# Side-chain swaps in a minibinder for a Cytophagales restriction endonuclease

The target is a restriction endonuclease from Cytophagales, or possibly one domain of it.

Target sequence: MTNKEAYKLISVLMDIQASAGTKLEHAKNQTLKNASAFIEAYNDKLEDLNIDYCSTDDKGNIIRTAQGHYLFTKDNQRALSKELKKFMDSDVIVPFEIVSTGDKKGLSEPLVEYLAQAGFVRERLRVV

Starting binder: MKLIYNGVELEESKIKYAKDFLELYDKAEKLAESGDEDILYVQFQFGEWSDGTLAPFIIVVTKDGTYIYVRR

In silico complex, binder last:
């Protein structure tokens, strides 16, 4: 599983509103719990990349905008973009177990299709 | 509610909200891979709301400015 695929799945799961006590809620919460180490490693790597390329002041302090964003030169933005793509396309450092469910109640059809592709939703087999 | 990234509070200026994160992600991924010279880079991040809740958010840096895409 790539970092891109893992980020998408975990982010989509964070966005799901599951009714309390359902199998959907259990599978979501357990998968998110299993992904805690992935989330930490992912964020650490992104911060490392941002720090490697960000601008600093005359004293070496990291420059941030009023919104808290890093500043980058044009050349460093381009270099960072290449490194970000390489990171997102690489496999996760800390894999996690997906707890699957057959419960898709309340999920839109596009969301169910994605979650089935990602291995979170178990769909009924129609061909067999 | 305030978004916190790596211990730093972010202002809500230029924040873009969406009703569906799957759609938001797919649009942002398309931008990241488009080759559009106006898109400098895209970062897919995990941030925190002020109550400590983790949330996904996406930073889109363009020649016209930086945008934060977040659910809600």
């Amino acid at each position: 599983m790539t970092n891109k695929e893992a980020y998408k799945l975990i982010s989509v799961l964070m966005d799901i509103q599951a009714s309390a006590g359902t199998k959907l809620e259990h599978a979501k919460n357990q998968t998110l719990k299993n992904a805690s180490a992935f989330i930490e490693a992912y964020n650490d790597k992104l911060e490392d990349l941002n720090i490697d390329y960000c601008s600093t002041d005359d004293k070496g302090n990291i420059i941030r905008t009023a919104q808290g964003h890093y500043l980058f030169t044009k050349d460093n933005q381009r270099a960072l973009s290449k490194e970000l793509k390489k990171f997102m396309d690489s496999d996760v450092i800390v894999p996690f177990e997906i707890v699957s469910t057959g419960d898709k109640k309340g999920l839109s059809e596009p969301l169910v299709e994605y979650l089935a592709q990602a291995g979170f939703v178990r769909e009924r087999l129609r061909v067999v | 509610m305030k978004l916190i990234y790596n211990g730093v509070e972010l202002e809500e200026s230029k924040i873009k909200y969406a009703k569906d994160f799957l759609e938001l992600y797919d649009k942002a991924e398309k931008l990241a891979e488009s080759g559009d010279e106006d898109i400098l880079y895209v970062q897919f991040q995990f941030g925190e709301w002020s109550d400590g809740t983790l949330a996904p958010f996406i930073i889109v840096v363009t020649k016209d400015g930086t945008y934060i895409y977040v659910r809600r």

Every structure and binding effect here comes from computation, not measurement.

## Trial 1: Phe21Leu/Leu22Ile/Asp26Arg/Ile68Val

The starting binder is the reference, meaning the best design so far. On its helix, Phe21 touches target Tyr7, Ser11 and Asp15, Leu22 meets target Val12, Leu111 and Tyr114, and Asp26 pairs with target Lys8. Binder Ile68 touches target His69. Is predicted binding preserved after these swaps?

Result: No, it is greatly reduced. Leu21 keeps only target Asp15, and the other new residues make no steady contact. Lost packing and a broken salt bridge probably both contribute.

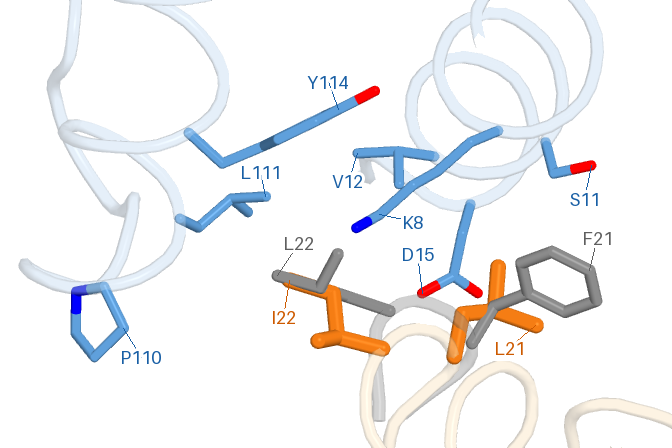
Phe21Leu and Leu22Ile near target Val12, Asp15 and Leu111, with old side chains gray, new ones orange and target residues blue. The close-ups each come from a single predicted structure, whose polar contacts are dashed; the description keeps to bonds found in a majority of the models.

## Trial 2: Phe21Arg/Gln43Ser/Phe57Glu

Binder Phe21 lies against target Tyr7, Gln43 hydrogen-bonds to target Asn50, and Phe57 has a backbone hydrogen bond to target Tyr7. Which bin fits the prediction: stronger binder, weaker binder or no change?

Result: Much weaker binder. Glu57 keeps the backbone bond, but Arg21 loses target Tyr7 and Ser43 loses target Asn50. Arginine may be a poor substitute for ring packing.

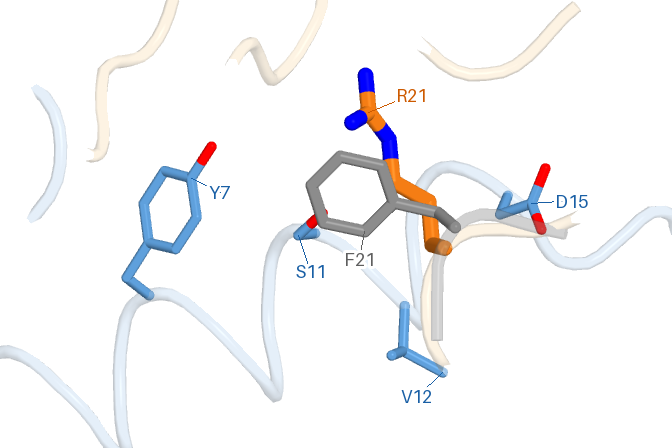
Phe21Arg with target Tyr7, Ser11, Val12 and Asp15.

## Trial 3: Leu40Gln/Tyr41Thr/Gln43Trp

On the binder's second strand, Leu40 touches target Gln77, Tyr41 covers target Phe72, Gln77 and Leu80, and Gln43 meets target Asn50 and Leu84. Is predicted binding lower or higher after these swaps?

Result: Neither; essentially the same. Thr41 hydrogen-bonds to target Gln77, Gln40 adds a backbone bond with target Ser81, and Trp43 spreads over target Leu46, Leu80 and Leu84. The new ring may offset the lost one.

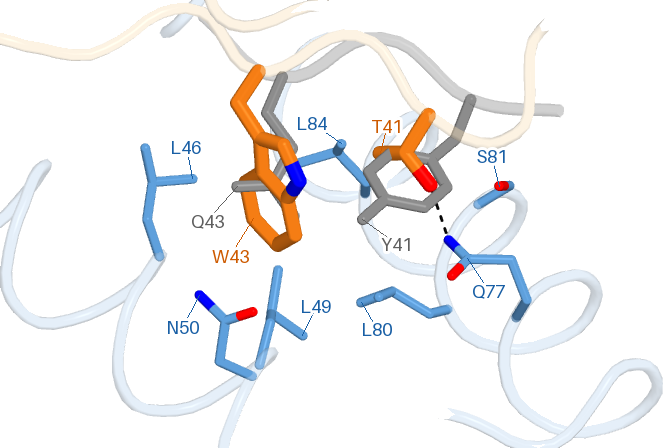
Gln43Trp and Tyr41Thr with target Leu46, Gln77, Leu80 and Leu84.

## Trial 4: Asp20Thr/Phe44Tyr/Gln45Glu/Thr66Ile

Binder Asp20 sits near the like-charged target Asp15. Phe44 touches target Tyr7 and Met88, Gln45 meets target Tyr7 and Leu46, and Thr66 touches target His69. Is binding predicted to be tighter or looser?

Result: Tighter, and this becomes the reference. Tyr44 and Glu45 keep their predecessors' contacts, while Ile66 adds a backbone hydrogen bond with target Gln67. Thr20 plausibly relieves repulsion, though no swap is isolated.

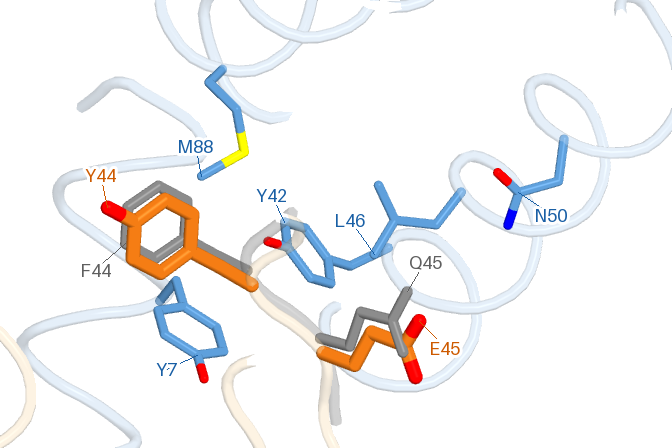
Phe44Tyr and Gln45Glu with target Tyr7, Tyr42, Leu46 and Met88.

## Trial 5: Tyr41His/Leu54Arg/Asp64Glu

Binder Tyr41 hydrogen-bonds to target His69 and touches target Phe72, Gln77 and Leu80. Leu54 grazes target Met14 and Ile39, and Asp64 grazes target Gln67. How would these swaps change the modelled interaction?

Result: They would weaken it. His41 keeps only target Gln77, and Glu64 has no steady partner. Arg54 presses against target Met14 and Ile39, nonpolar neighbors that probably suit a charge poorly.

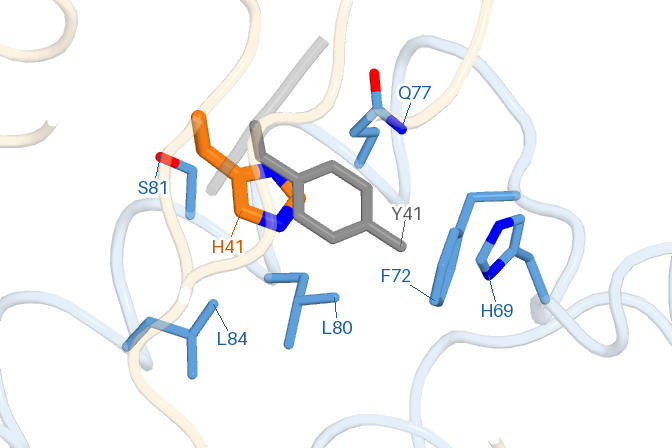
Tyr41His with target His69, Phe72, Gln77 and Leu80.

## Trial 6: Lys14Glu/Phe21Asn/Glu29Arg/Phe46Tyr

Binder Phe46 nestles among target Tyr7, Ile10, Met14, Phe38, Ile39, Tyr42 and Asn43. Phe21 touches target Tyr7, Glu29 pairs with target Lys4, and Lys14 grazes target Gln67. Does predicted binding survive these swaps?

Result: No, it falls sharply. Glu14 hydrogen-bonds to target Gln67, but Asn21 loses target Tyr7 and the salt bridge disappears. Tyr46 retains only target Tyr7, Ile10 and Met14, suggesting that its hydroxyl fits this largely hydrophobic pocket badly.

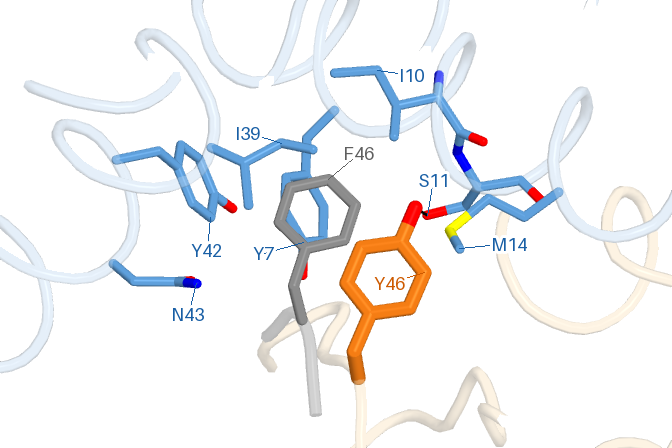
Phe46Tyr with target Tyr7, Ile10, Met14, Ile39 and Tyr42.

## Trial 7: Glu11Pro/Ala18Phe/Gln43Glu

Binder Glu11, in a loop, and Ala18, on the first strand, have no steady target contact. Gln43 meets target Asn50 and Leu84. Is this a predicted stronger binder, weaker binder or no change?

Result: Stronger binder, and the new reference. Pro11 and Phe18 make no steady contact either, and Glu43 keeps target Leu84 but loses its hydrogen bond. These contacts do not explain the gain.

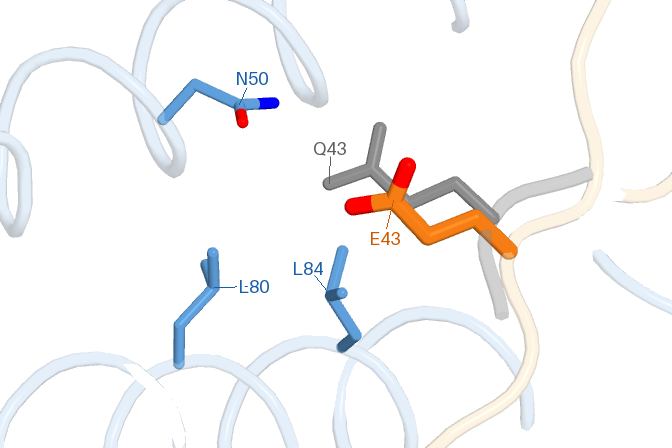
Gln43Glu with target Asn50, Leu80 and Leu84.

## Trial 8: Glu29Leu/Tyr41Trp/Tyr44Trp/Phe46Tyr

Binder Glu29 pairs with target Lys4, and Tyr41 touches target Gln77, Ser81 and Leu84. Tyr44 meets target Lys4, Tyr7 and Met88, while Phe46 fills its pocket. Do these swaps lower or raise predicted binding?

Result: They lower it greatly. The binder cannot be placed reliably, so its new contacts are unknown. Larger rings may crowd the interface, and leucine cannot form the salt bridge.

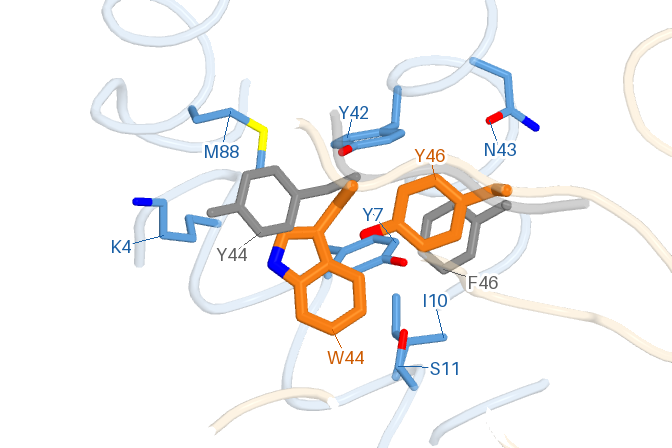
Phe46Tyr and Tyr44Trp laid onto the reference pose, near target Tyr7, Tyr42 and Met88.

## Trial 9: Leu40Asn/Phe46Tyr/Ile58Met

Binder Leu40 brushes target Gln77 and Ser81, Ile58 brushes target Tyr7, and Phe46 sits against target Ile10, Ile39 and their neighbors. Tighter or looser predicted binding?

Result: Far looser, again with an uncertain binding position. Phe46Tyr is the likeliest cause, since the other swaps replace marginal contacts, but it is never tested alone.

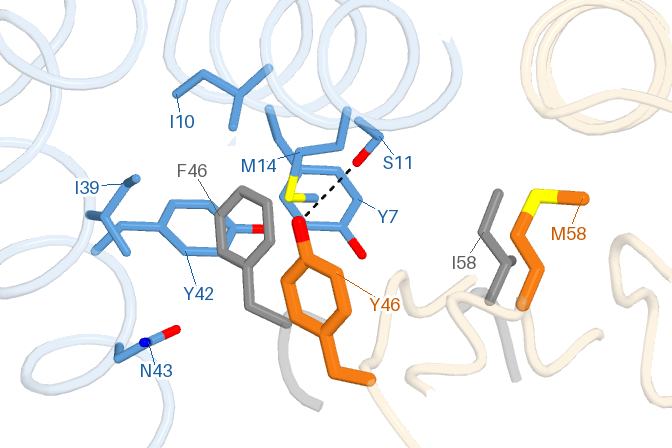
Phe46Tyr and Ile58Met with target Tyr7, Ile10, Met14 and Ile39.

## Trial 10: Tyr25Phe/Asp26Asn/Glu48Lys/Arg71Ala

Binder Tyr25 touches target Lys4 and Lys8, Asp26 grazes target Lys8, Glu48 has no steady partner, and Arg71 forms a salt bridge with target Asp15. What would these swaps do to the predicted interaction?

Result: They likely wouldn't change it. Phe25 and Asn26 keep the old contacts, Lys48 stays free, and Ala71 gives up the salt bridge. That bridge and the Tyr25 hydroxyl both appear dispensable.

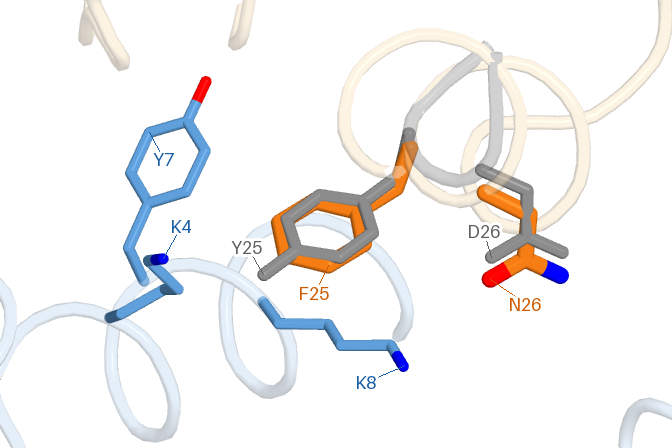
Tyr25Phe and Asp26Asn with target Lys4, Tyr7 and Lys8.

## Trial 11: Glu45Gln/Pro56Leu/Val61Met

Binder Glu45 has a backbone hydrogen bond to target Tyr7. On the third strand, Pro56 touches target Ser11 and Val61 brushes target Gln77. Is predicted binding preserved in this variant?

Result: No, it is much reduced. Gln45 and Met61 keep the old contacts. Leu56 additionally reaches target Tyr7 and Ile10, while binder Phe21 loses target Tyr7, so the bulkier leucine may be displacing its neighbor.

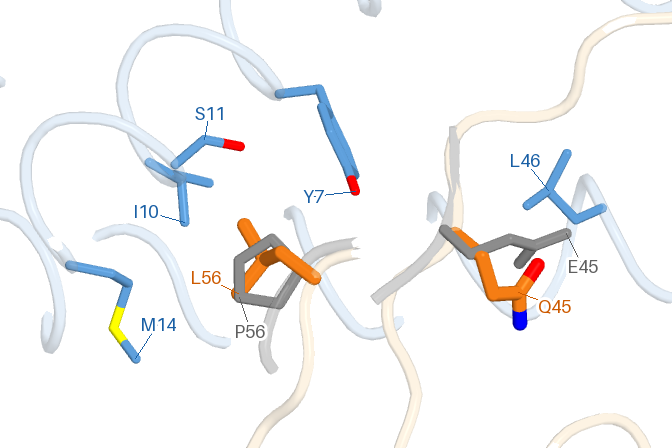
Pro56Leu and Glu45Gln with target Tyr7, Ile10, Ser11 and Leu46.

## Trial 12: Leu10Ile/Tyr41Ser/Glu48Lys

Binder Leu10 grazes target His69, Tyr41 touches target Gln77, Ser81 and Leu84, and Glu48 has no steady partner. Sort the prediction: stronger binder, weaker binder or no change?

Result: No change. Ile10 grazes target Gln67, Lys48 stays free, and Ser41 only brushes target Gln77 and Ser81. Position 41 apparently does not need a ring.

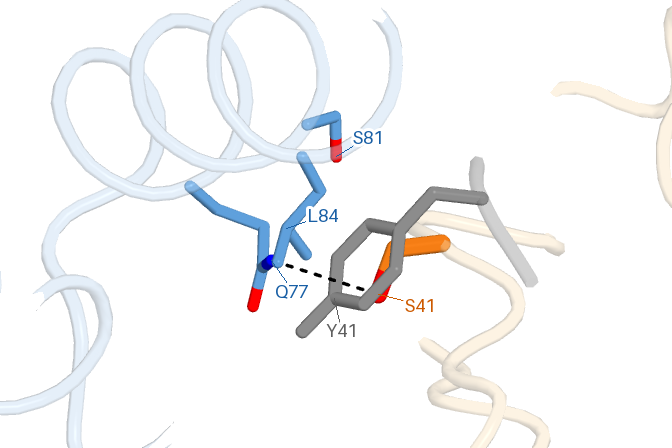
Tyr41Ser with target Gln77, Ser81 and Leu84.

## Trial 13: Tyr41Ser/Ala55Val/Arg71Ala

Binder Tyr41 lies along target Gln77, Ser81 and Leu84, Ala55 has no steady target contact, and Arg71 pairs with target Asp15. Is predicted binding lower or higher afterward?

Result: Higher, making this the reference. Ser41 touches target Gln77, Ala71 loses the salt bridge, and binder Val8 gains target Gly68 and His69. Val55 makes no steady contact but may stabilize its strand, as branched residues often do. The contacts leave the cause unsettled.

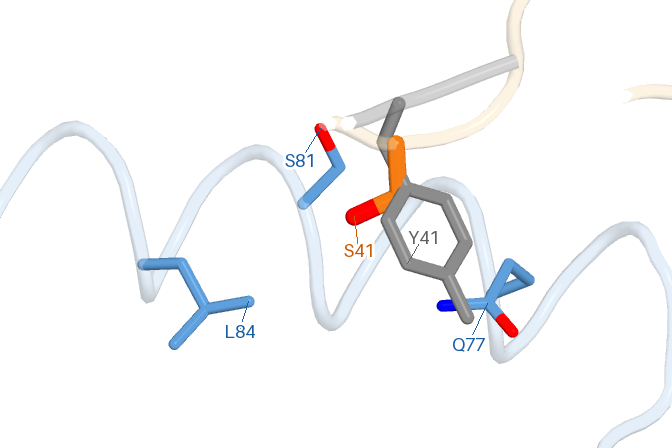
Tyr41Ser beside target Gln77, Ser81 and Leu84.

## Trial 14: Tyr25Ser/Leu54Glu/Val61Leu

Binder Tyr25 rests on target Lys8, Leu54 on target Met14, and Val61 on target Gln77. Should the modelled binding tighten or loosen?

Result: It loosens greatly, and no dependable binding position emerges. Removing the ring at 25 and putting a charge beside the target's methionine are both plausible causes.

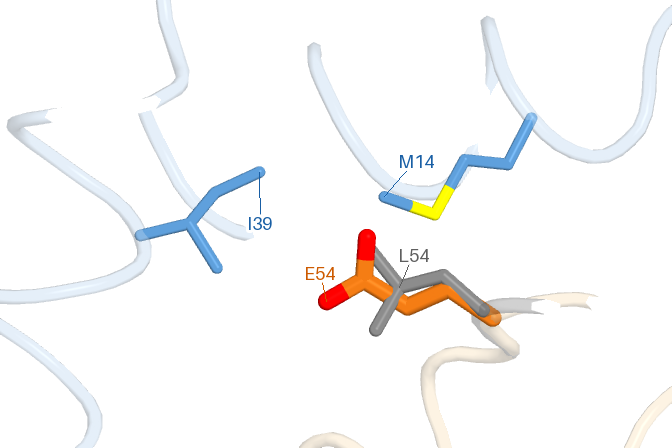
Leu54Glu laid onto the reference pose, with target Met14 and Ile39.

## Trial 15: Phe21Tyr/Leu40Val/Leu54Tyr

Binder Phe21 touches target Tyr7, Ser11, Val12 and Asp15. Leu40 meets target Gln77, Arg78 and Ser81, and Leu54 touches target Met14. How would these swaps alter the predicted interaction?

Result: They would weaken it greatly. Tyr54 adds target Ile39, but Val40 keeps only target Gln77. Tyr21 loses target Tyr7, hinting that even an added hydroxyl disturbs this site.

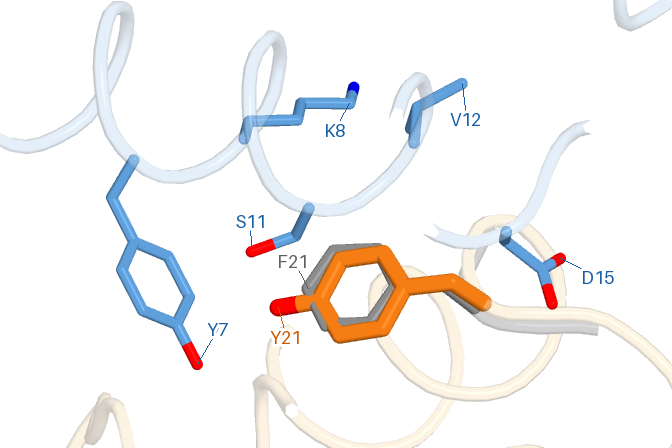
Phe21Tyr with target Tyr7, Ser11, Val12 and Asp15.

## Trial 16: Phe21Gln/Leu40Asn/Tyr44Arg

Binder Phe21 and Tyr44 both touch target Tyr7, and Tyr44 also meets target Lys4 and Met88. Leu40 rests on target Gln77 and Arg78. Does predicted binding hold up?

Result: No, it is reduced. Gln21 loses target Tyr7, and Asn40 retains only a backbone bond with target Ser81. Arg44 keeps its packing but probably repels target Lys4, whose salt bridge with binder Glu29 disappears.

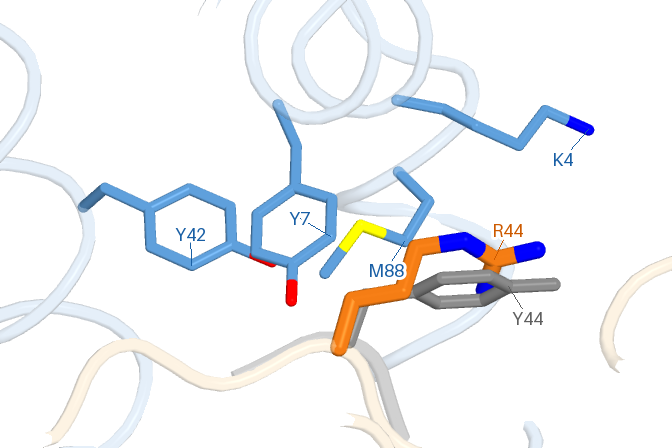
Tyr44Arg with target Lys4, Tyr7, Tyr42 and Met88.

## Trial 17: Val8Leu/Glu37Arg/Pro56Ala/Lys63Glu

Binder Val8 touches target Gln67, Gly68 and His69, and Pro56 touches target Tyr7, Ser11 and Met14. Glu37 grazes target Arg78, and Lys63 grazes target Lys74. Which is predicted: stronger binder, weaker binder or no change?

Result: No change. Glu63 forms salt bridges with target Lys74 and Arg78, and Arg37 stays marginal. Leu8 loses target Gln67 and Ala56 loses target Met14, so gains and losses may cancel.

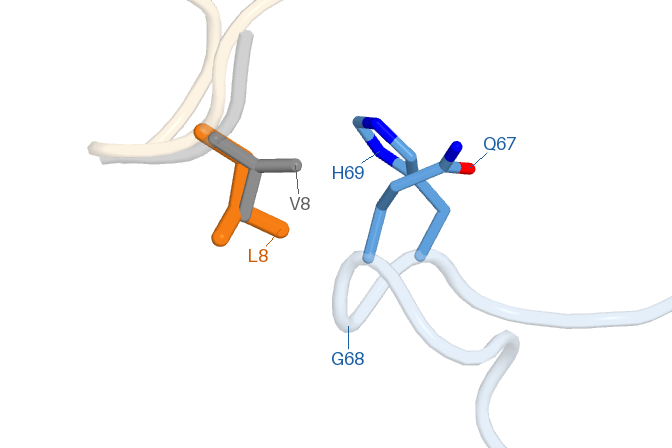
Val8Leu with target Gln67, Gly68 and His69.

## Trial 18: Pro11Asp/Ser41Tyr/Tyr44Phe/Glu45Thr

Binder Pro11 has no steady partner, Ser41 touches target Gln77, Tyr44 meets target Lys4, Tyr7 and Met88, and Glu45's backbone bonds to target Tyr7. Is predicted binding lower or higher with these swaps?

Result: Lower. Asp11 reaches target Gln67, Tyr41 adds target Leu80, Ser81 and Leu84, and Thr45 keeps the backbone bond. However, Phe44 loses target Lys4, and binder Leu22 loses target Val12 and Leu111. These losses may outweigh the added packing.

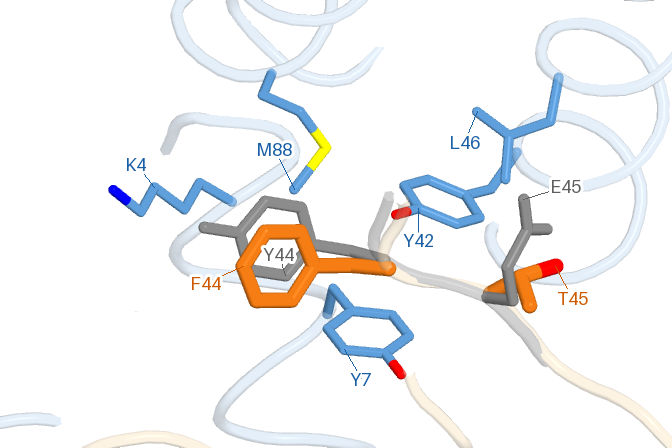
Tyr44Phe and Glu45Thr with target Lys4, Tyr7, Leu46 and Met88.

## Trial 19: Ser41Tyr/Tyr44Phe/Glu48Lys

Binder Ser41 touches target Gln77, Tyr44 lies against target Lys4, Tyr7 and Met88, and Glu48 has no steady partner. Is the predicted binding tighter or looser?

Result: Far looser. Tyr41 hydrogen-bonds to target His69, but Phe44 loses target Lys4 and binder Leu40 loses target Arg78 and Ser81. Lys48 stays free and appears in earlier neutral variants, so suspicion falls on the swaps at 41 and 44.

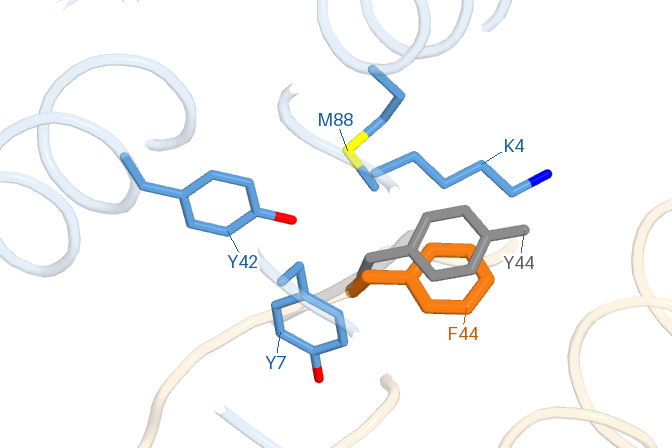
Tyr44Phe with target Lys4, Tyr7, Tyr42 and Met88.

## The overall best design

The trial 13 design is the best, predicted with a confident interface and far better binding than the start. It carries Glu11Pro/Ala18Phe/Asp20Thr/Tyr41Ser/Gln43Glu/Phe44Tyr/Gln45Glu/Ala55Val/Thr66Ile/Arg71Ala.

Final binder: MKLIYNGVELPESKIKYFKTFLELYDKAEKLAESGDEDILSVEYEFGEWSDGTLVPFIIVVTKDGIYIYVAR

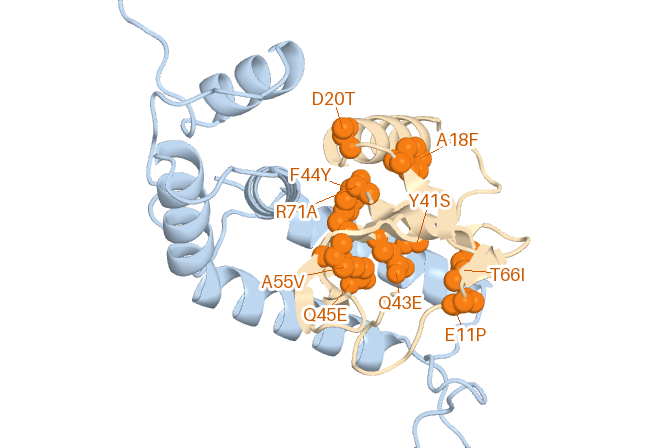
The final complex, with the target pale blue, the binder pale orange and side chains that differ from the start as orange spheres.

## What this target wants

Because swaps come in groups, each preference is an inference. The predictions favor phenylalanine at binder 46, in the pocket formed by target Tyr7, Ile10, Met14, Ile39 and Tyr42, and at binder 21, against target Tyr7, Ser11 and Val12. Every variant replacing either has weaker predicted binding, even with tyrosine.

Around these anchors, they favor leucine at binder 22 and 54, an aromatic ring at 25, and compact proline or alanine at 56. Binder Tyr44 and Glu29 suit target Lys4, while backbone hydrogen bonds from binder 44, 45 and 57 hold target Tyr42 and Tyr7. Serine suffices at binder 41, and the salt bridge from 71 seems optional.

The predictions discourage charge at binder 54, bulk at 56, positive charge near target Lys4 and, more tentatively, an acid at binder 20 beside target Asp15.